The binder covered a mostly β-stranded face of a Pseudomonadota aldehyde-activating protein, where exposed hydrophobic side chains lay beside an acidic edge. All structures and binding outcomes described here were computed, and none was measured in an assay.

Target sequence: MATSETHLQGQCQCGNIRYQLSGEPLTLYVCHCLHCQKQSSSAFGMSLWINRDEIEFLSGELKIWTTRGDSGAKKICAFCDNCGSRIYHTSDNDQERLSLKAGTLNDTSWLRPIAHIWTKRAQPWFPIDQDLYRCYDDEPDDDELLRLWRDSHRSE

Starting sequence of the 65-residue minibinder: MYHKLYRYAKKNLDSSPKEINRLFWKFVFEMVSQDKEYTEDELYELFDDFLEKEVPNFKGKYKLQ

In silico complex, binder last:
């Protein structure tokens, strides 16, 4: 069946924010950069890329925080206005893609990152098996992350 | 509050889900580029104006209250 009757759904910690994805993910990776450590309040962040036109916002109020990335592009970071859960970030020149915080999905059991990026900022206690995961000291090209996902998740 | 506008558009437009998403994100980035904070009422009014410009035959719903 080419289209699932079930869409990927997610929510914030308190449940006020609910969203639904209508398409397939574009890539999934772990980022160890200092910004992602702060965003997650943890050792790393986990980013799921999706097309911006394939997310539906079902309920709740997201607050946005804006900042500028290294390129100078305006970046929107969205979070639940009640519990603070980060849901996504996206940029105004981001090729119509959105970086979803993968841990907000209701079912996280299928999540398999294809890469670890910014590993030069990885916390030393966290071993990364370089035989299992492609690792990048800093940030690779977007096309590389997209290609790794496509190769890893060819049509079954 | 921007994400309430998504649901407003979905309720008030006959457009496809993909077109609604396109309009929503175009508006969001247009507003964010202003480097200005808006009240909820201001955003709804601006969004109605935006949709009246972008969508043939759309008539703003928010200002009619």
């Amino acid at each position: 069946m080419a289209t699932s009757e079930t869409h990927l759904q997610g929510q914030c910690q308190c449940g006020n924010i609910r969203y639904q994805l209508s398409g397939e993910p574009l890539t999934l990776y772990v980022c160890h950069c200092l910004h992602c450590q702060k965003q997650s309040s943890s050792a790393f962040g986990m980013s799921l890329w999706i097309n911006r036109d394939e997310i539906e916002f079902l309920s709740g109020e997201l607050k946005i925080w804006t900042t500028r990335g290294d390129s100078g592009a305006k970046k929107i970071c969205a979070f639940c206005d009640n519990c603070g859960s980060r849901i996504y970030h996206t940029s105004d020149n981001d090729q119509e893609r959105l970086s979803l915080k993968a841990g907000t999905l209701n079912d996280t059991s299928w999540l398999r990152p294809i890469a670890h990026i910014w590993t030069k900022r990885a916390q030393p206690w966290f071993p990364i098996d370089q035989d299992l995961y492609r690792c990048y000291d800093d940030e690779p090209d977007d096309d590389e992350l997209l290609r790794l996902w496509r190769d890893s998740h060819r049509s079954e | 509050m921007y994400h309430k506008l998504y649901r407003y558009a979905k309720k008030n437009l006959d457009s496809s889900p993909k077109e609604i998403n396109r309009l929503f994100w175009k508006f969001v980035f247009e507003m964010v580029s202003q480097d200005k904070e808006y009240t909820e009422d201001e955003l709804y009014e601006l969004f109605d104006d935006f949709l009246e410009k972008e969508v043939p035959n759309f008539k703003g719903k928010y200002k009619l209250q």

The binder's first helix ran along the target from Glu56 to Ile64. Its second helix passed the target's Asp53, crossed Phe57, Ile76, Tyr88 and Thr90, and led into a loop near Arg68 and Lys74. Every change was made in the binder, and each variant was built on and compared with the template, meaning the best design up to that point.

## Variant 1: Y6D/W25D

Binder Tyr6 lay against target Glu56 and Phe57. Trp25 hydrogen-bonded to the backbone of target Arg52 and nestled among Arg52, Phe57, Tyr88, Thr90 and Leu98. Two aspartates in their place were expected to reduce affinity, and the binder could not be reliably positioned. Swapping aromatic rings for small anions probably uncovered hydrophobic surface and added charge near the acidic edge.

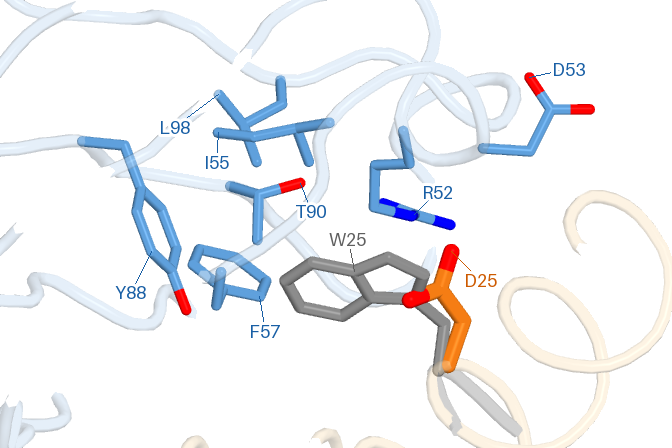
W25D laid onto the template's pose near target Arg52, Phe57 and Tyr88, with the old side chain gray, the new one orange and target residues blue. In every panel, a dashed line is a polar contact in that particular model; only those that persist from model to model count as bonds in the text.

## Variant 2: Y6Q/L64P

Tyr6 again gave up its place beside target Glu56 and Phe57, while binder Leu64 had no lasting partner. The pair was expected to enhance affinity and became the template. Gln6 hydrogen-bonded to the backbone of target Ile55 and Phe57, and binder Arg7 gained a bond to the Phe57 backbone. An amide, both donor and acceptor, plausibly suited this exposed strand, although Pro64, which made no steady contact, may have contributed.

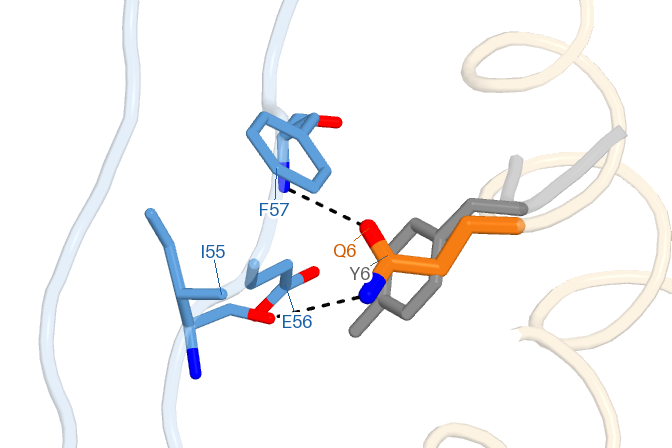
Y6Q beside target Ile55, Glu56 and Phe57.

## Variant 3: D35Y

Binder Asp35 formed a salt bridge with target Lys74. With tyrosine there, affinity was expected to fall. Tyr35 leaned on Lys74 and hydrogen-bonded to it and Arg68, but neutral contacts apparently could not replace a negative charge at this basic patch.

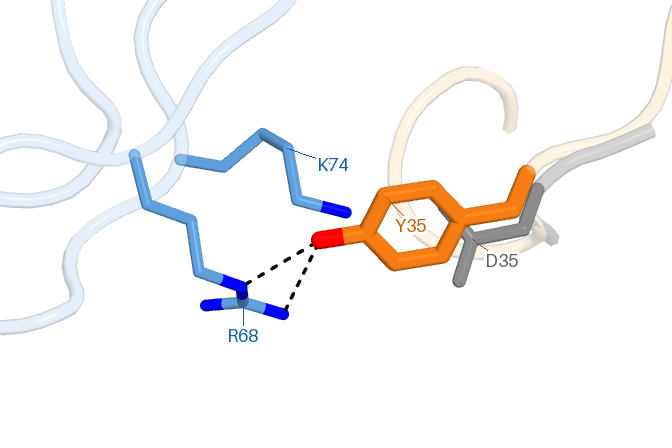
D35Y with target Arg68 and Lys74.

## Variant 4: V28P/D35N

Binder Val28 only grazed target Ile76, and Asp35 paired with Lys74. These changes were expected to reduce affinity sharply, and no dependable binding arrangement emerged. Proline probably distorted the second helix while asparagine removed the charge, though their shares could not be separated.

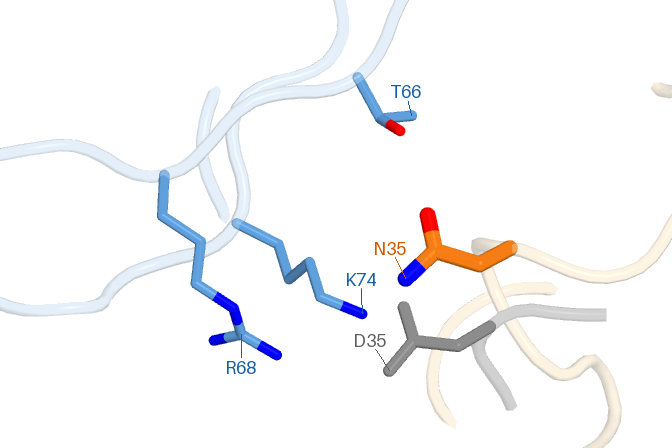
D35N laid onto the template's pose near target Thr66, Arg68 and Lys74.

## Variant 5: S15K/S16P

Neither serine, in the loop between the first two helices, touched the target consistently. Replacing them was expected to enhance affinity, and both changes were carried forward. The new residues also stayed clear, but binder Arg22 gained contact and a salt bridge with target Asp53. The effect was presumably indirect, through a stiffer loop or extra positive charge.

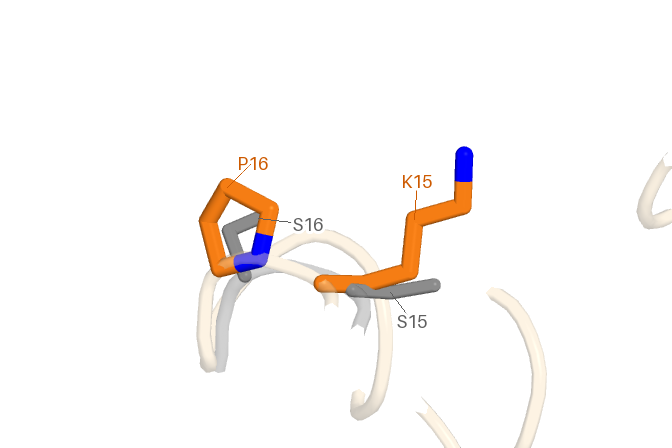
S15K/S16P, with no target residue close enough to be drawn.

## Variant 6: M1L/K4N

The backbone of binder Met1 hydrogen-bonded to target Glu61, and Lys4 rested against the same glutamate. A drop in affinity was expected for this pair. Leu1 bonded backbone to backbone with target Leu62, and Asn4 hydrogen-bonded to Glu61. Losing a positive charge beside that acid may have outweighed these contacts.

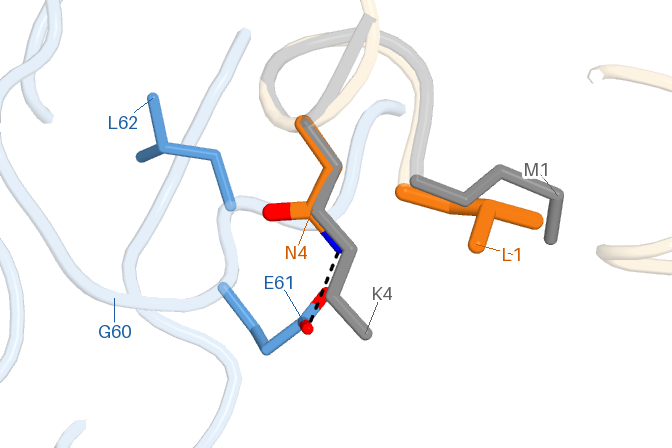
M1L/K4N beside target Gly60, Glu61 and Leu62.

## Variant 7: V28L

Binder Val28 made only glancing contact with target Ile76. Leucine was expected to leave affinity about the same and was not kept. It reached both Ile64 and Ile76 of the target, while binder Arg22 stopped resting against Asp53. The extra hydrophobic contact fitted but brought no evident net gain.

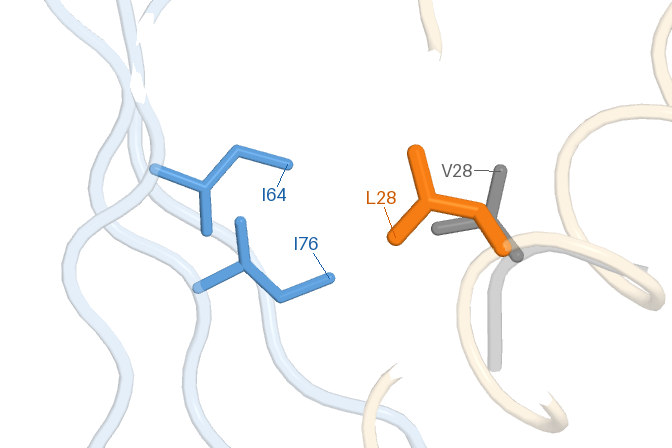
V28L with target Ile64 and Ile76.

## Variant 8: F29K

Binder Phe29 sat among target Arg52, Ile76, Thr90, Ser91 and Asp92. Lysine was expected to reduce affinity greatly. It left those contacts for a hydrogen bond to target Gln95; binder Trp25 also lost Thr90, and Met1 its bond to Glu61. Despite the nearby aspartate, this site seemed to favor nonpolar bulk over charge.

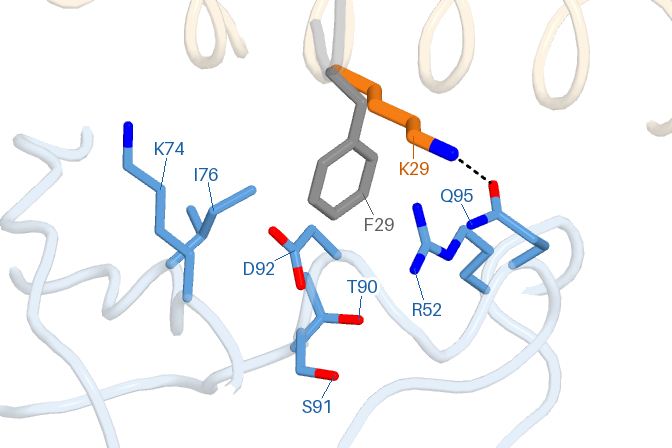
F29K among target Arg52, Ile76, Thr90, Asp92 and Gln95.

## Variant 9: R7E

Binder Arg7 hydrogen-bonded to the backbone of target Phe57 and Gly60 and lay along Leu58 and Ser59. A large loss of affinity was expected from reversing its charge. Glu7 found no stable partner, binder Gln6 lost both backbone bonds, and Lys10 came away from target Glu56. Glutamate cannot donate to backbone carbonyls and was probably repelled by the acidic edge, loosening this stretch of helix.

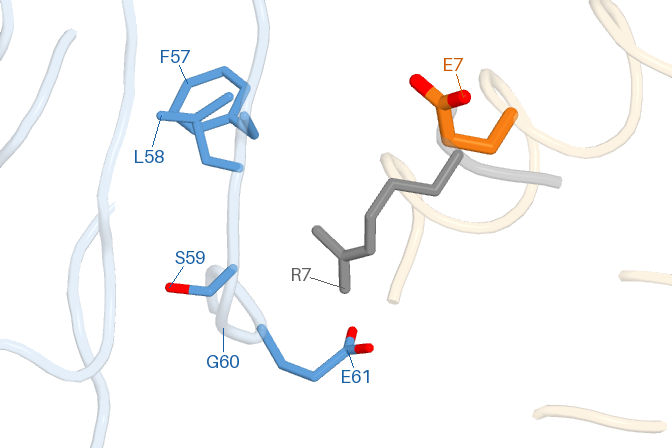
R7E beside the target segment from Phe57 to Glu61.

## Variant 10: H3S/F24L

Binder His3 fitted against target Phe57, Leu62 and Tyr88, hydrogen-bonding to the tyrosine, whereas Phe24 just brushed Phe57. The smaller residues were expected to reduce affinity. Ser3 retained only Phe57, and Leu24 had no regular contact. Binder Asn21 gained a bond to target Glu56, but Lys10 lost Glu56 and Trp25 lost Phe57. Together the changes likely left the surface around Phe57 underfilled.

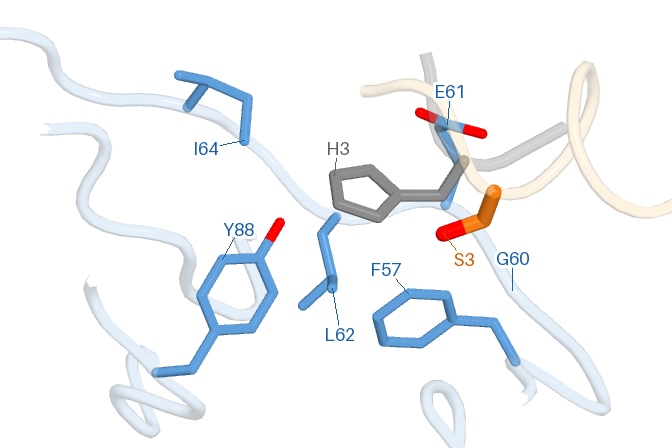
H3S near target Phe57, Leu62 and Tyr88.

## Variant 11: V28P/F29Y

Binder Val28 skimmed target Ile76, and Phe29 occupied the site between Arg52, Ile76 and residues 90 to 92. Affinity was expected to decline. Neither new residue held the target, and binder Tyr2, Val32 and Asp35 lost Ile64, Ile76 and Lys74 respectively, while His3 and Lys4 made new bonds to Glu61. The binder appeared to have shifted, perhaps because proline bent the helix, so tyrosine could not be judged alone.

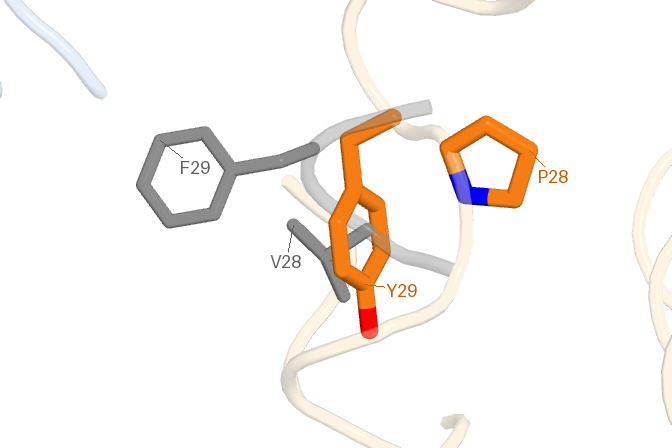
V28P/F29Y with the old binder laid onto the new pose and no target residue close enough to be drawn.

## Variant 12: K10Y/F29M

Binder Lys10 rested on target Glu56, and Phe29 filled its site beside Ile76 and Thr90. Expected affinity was essentially unchanged, so the template stayed. Tyr10 still touched Glu56, and Met29 kept Arg52, Ile76 and Asp92, although binder Trp25 lost Thr90. Methionine seemed a workable nonpolar substitute, unless the two changes offset each other.

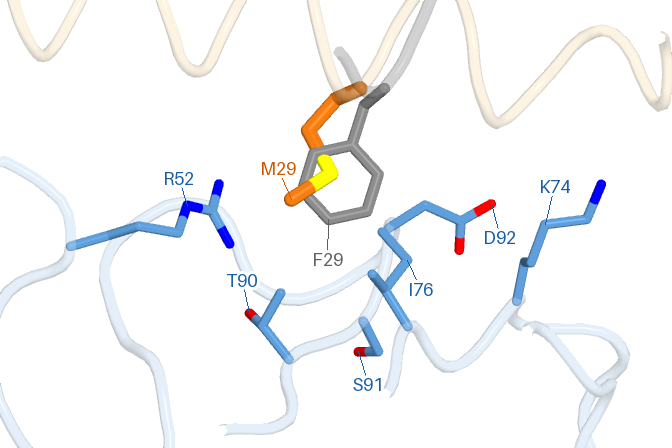
F29M among target Arg52, Ile76, Thr90 and Asp92.

## Variant 13: P17L

Binder Pro17, at the start of the second helix, had no persistent target contact. Leucine was expected to enhance affinity, and this variant became the template. Leu17 lay against target Glu56, binder Lys18 gained a salt bridge with Asp53, and Asn21 bonded to the Ile55 backbone. Meanwhile Lys18 stopped leaning on Glu54 and Arg22 released Asp53. Leucine probably helped by covering the glutamate's aliphatic stem and letting the helix resettle.

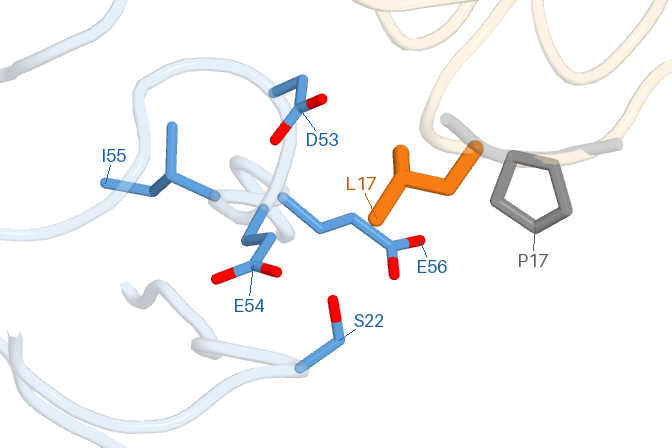
P17L beside target Asp53, Glu54, Ile55 and Glu56.

## Variant 14: N21A/D35S

Binder Asn21 touched target Asp53 and hydrogen-bonded to the backbone of Asp53 and Ile55, while Asp35 formed salt bridges with Arg68 and Lys74. The pair was expected to reduce affinity substantially. Ala21 merely touched Asp53, Ser35 made a hydrogen bond to Lys74, and binder Lys18 lost its Asp53 bridge. New contacts from Lys18 to target Glu54 and from binder Val32 to Lys74 apparently could not make up for weakening both ends of the helix.

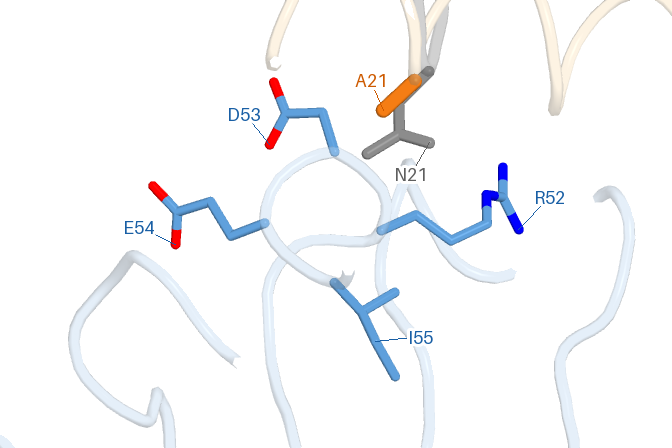
N21A near target Arg52, Asp53 and Ile55.

## Variant 15: R7D/N21Q

Both binder residues bonded to target backbone, Arg7 at Phe57 and Gly60, and Asn21 at Asp53 and Ile55. Much lower affinity was expected after these changes. Asp7 disengaged, and binder Gln6 and Lys10 lost the same contacts as with R7E. Gln21 still touched Asp53 but kept only the Ile55 bond. The resemblance to R7E suggested that the acid at position 7 was a major cause.

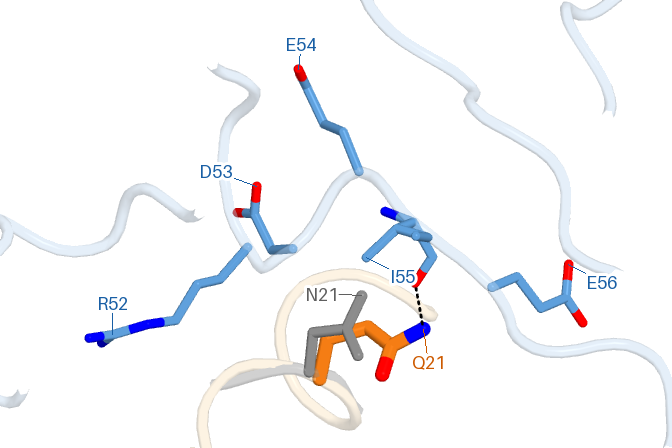
N21Q beside the target segment from Arg52 to Glu56.

## Variant 16: R7E/F29Y

Binder Arg7 held the target backbone at Phe57 and Gly60, and Phe29 sat beside Ile76 and Thr90. This combination was expected to reduce affinity severely, and the binder's placement was uncertain. R7E alone had been very costly on an earlier template, so the tyrosine's role remained unresolved.

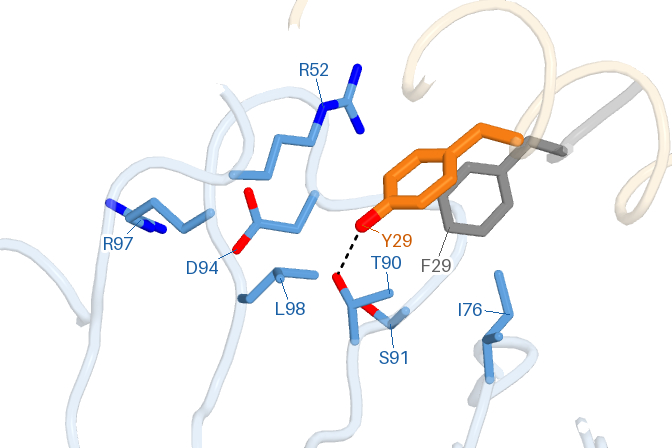
F29Y near target Arg52, Ile76, Thr90 and Leu98.

## Variant 17: H3Q/N21E

Binder His3 contacted target Phe57, Leu62, Ile64 and Tyr88, and Asn21 bonded to the Asp53 and Ile55 backbone. Here a steep fall in affinity was expected, with no trustworthy arrangement of the complex. Glutamine lacked the ring's flat surface, and glutamate probably faced repulsion from Asp53; either could have been responsible.

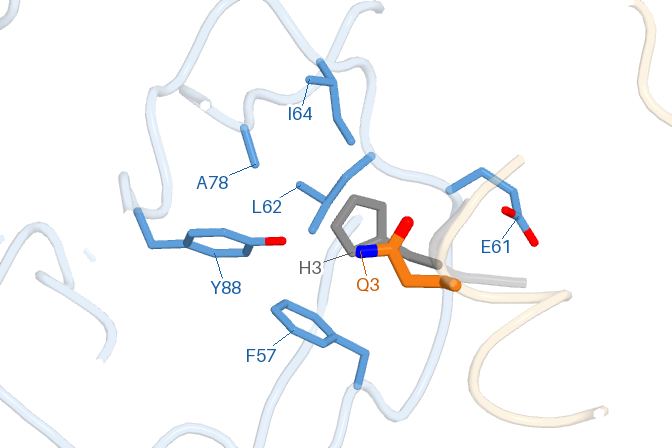
H3Q near target Phe57, Leu62, Ile64 and Tyr88.

## What the target wanted

The best design was variant 13, carrying Y6Q/S15K/S16P/P17L/L64P. It was expected to bind far more strongly than the starting design, and its interface was predicted with confidence.

Final sequence: MYHKLQRYAKKNLDKPLKEINRLFWKFVFEMVSQDKEYTEDELYELFDDFLEKEVPNFKGKYKPQ

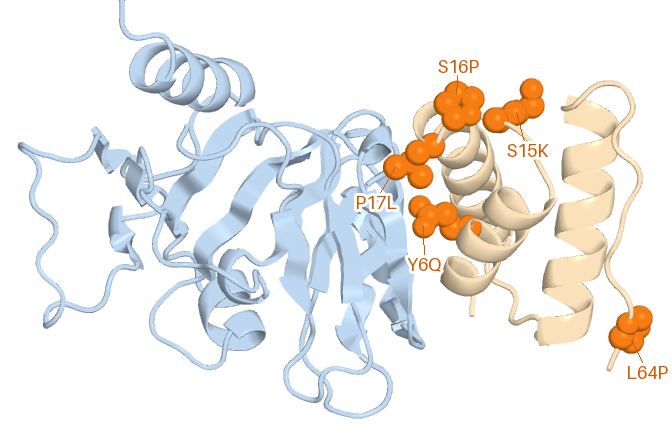
The final complex, with the target pale blue, the binder pale orange and side chains that differ from the start as orange spheres.

The predictions favored a binder that covered the hydrophobic face with His3, Trp25 and Phe29, and met the exposed backbone from target Asp53 to Gly60 with hydrogen-bonding side chains at Gln6, Arg7 and Asn21. They also favored Leu17 against target Glu56, lysines at binder positions 4 and 18 toward the acidic edge, and Asp35 facing target Arg68 and Lys74. Leucine at 28 was tolerated, as was methionine at 29 together with tyrosine at 10.

The clearest things to avoid, each tested alone, were an acid at binder position 7, lysine at 29 and replacing the charge at 35 with tyrosine. Paired changes also argued against proline at 28, acids at 21 or 25, and smaller side chains at 3 or 21.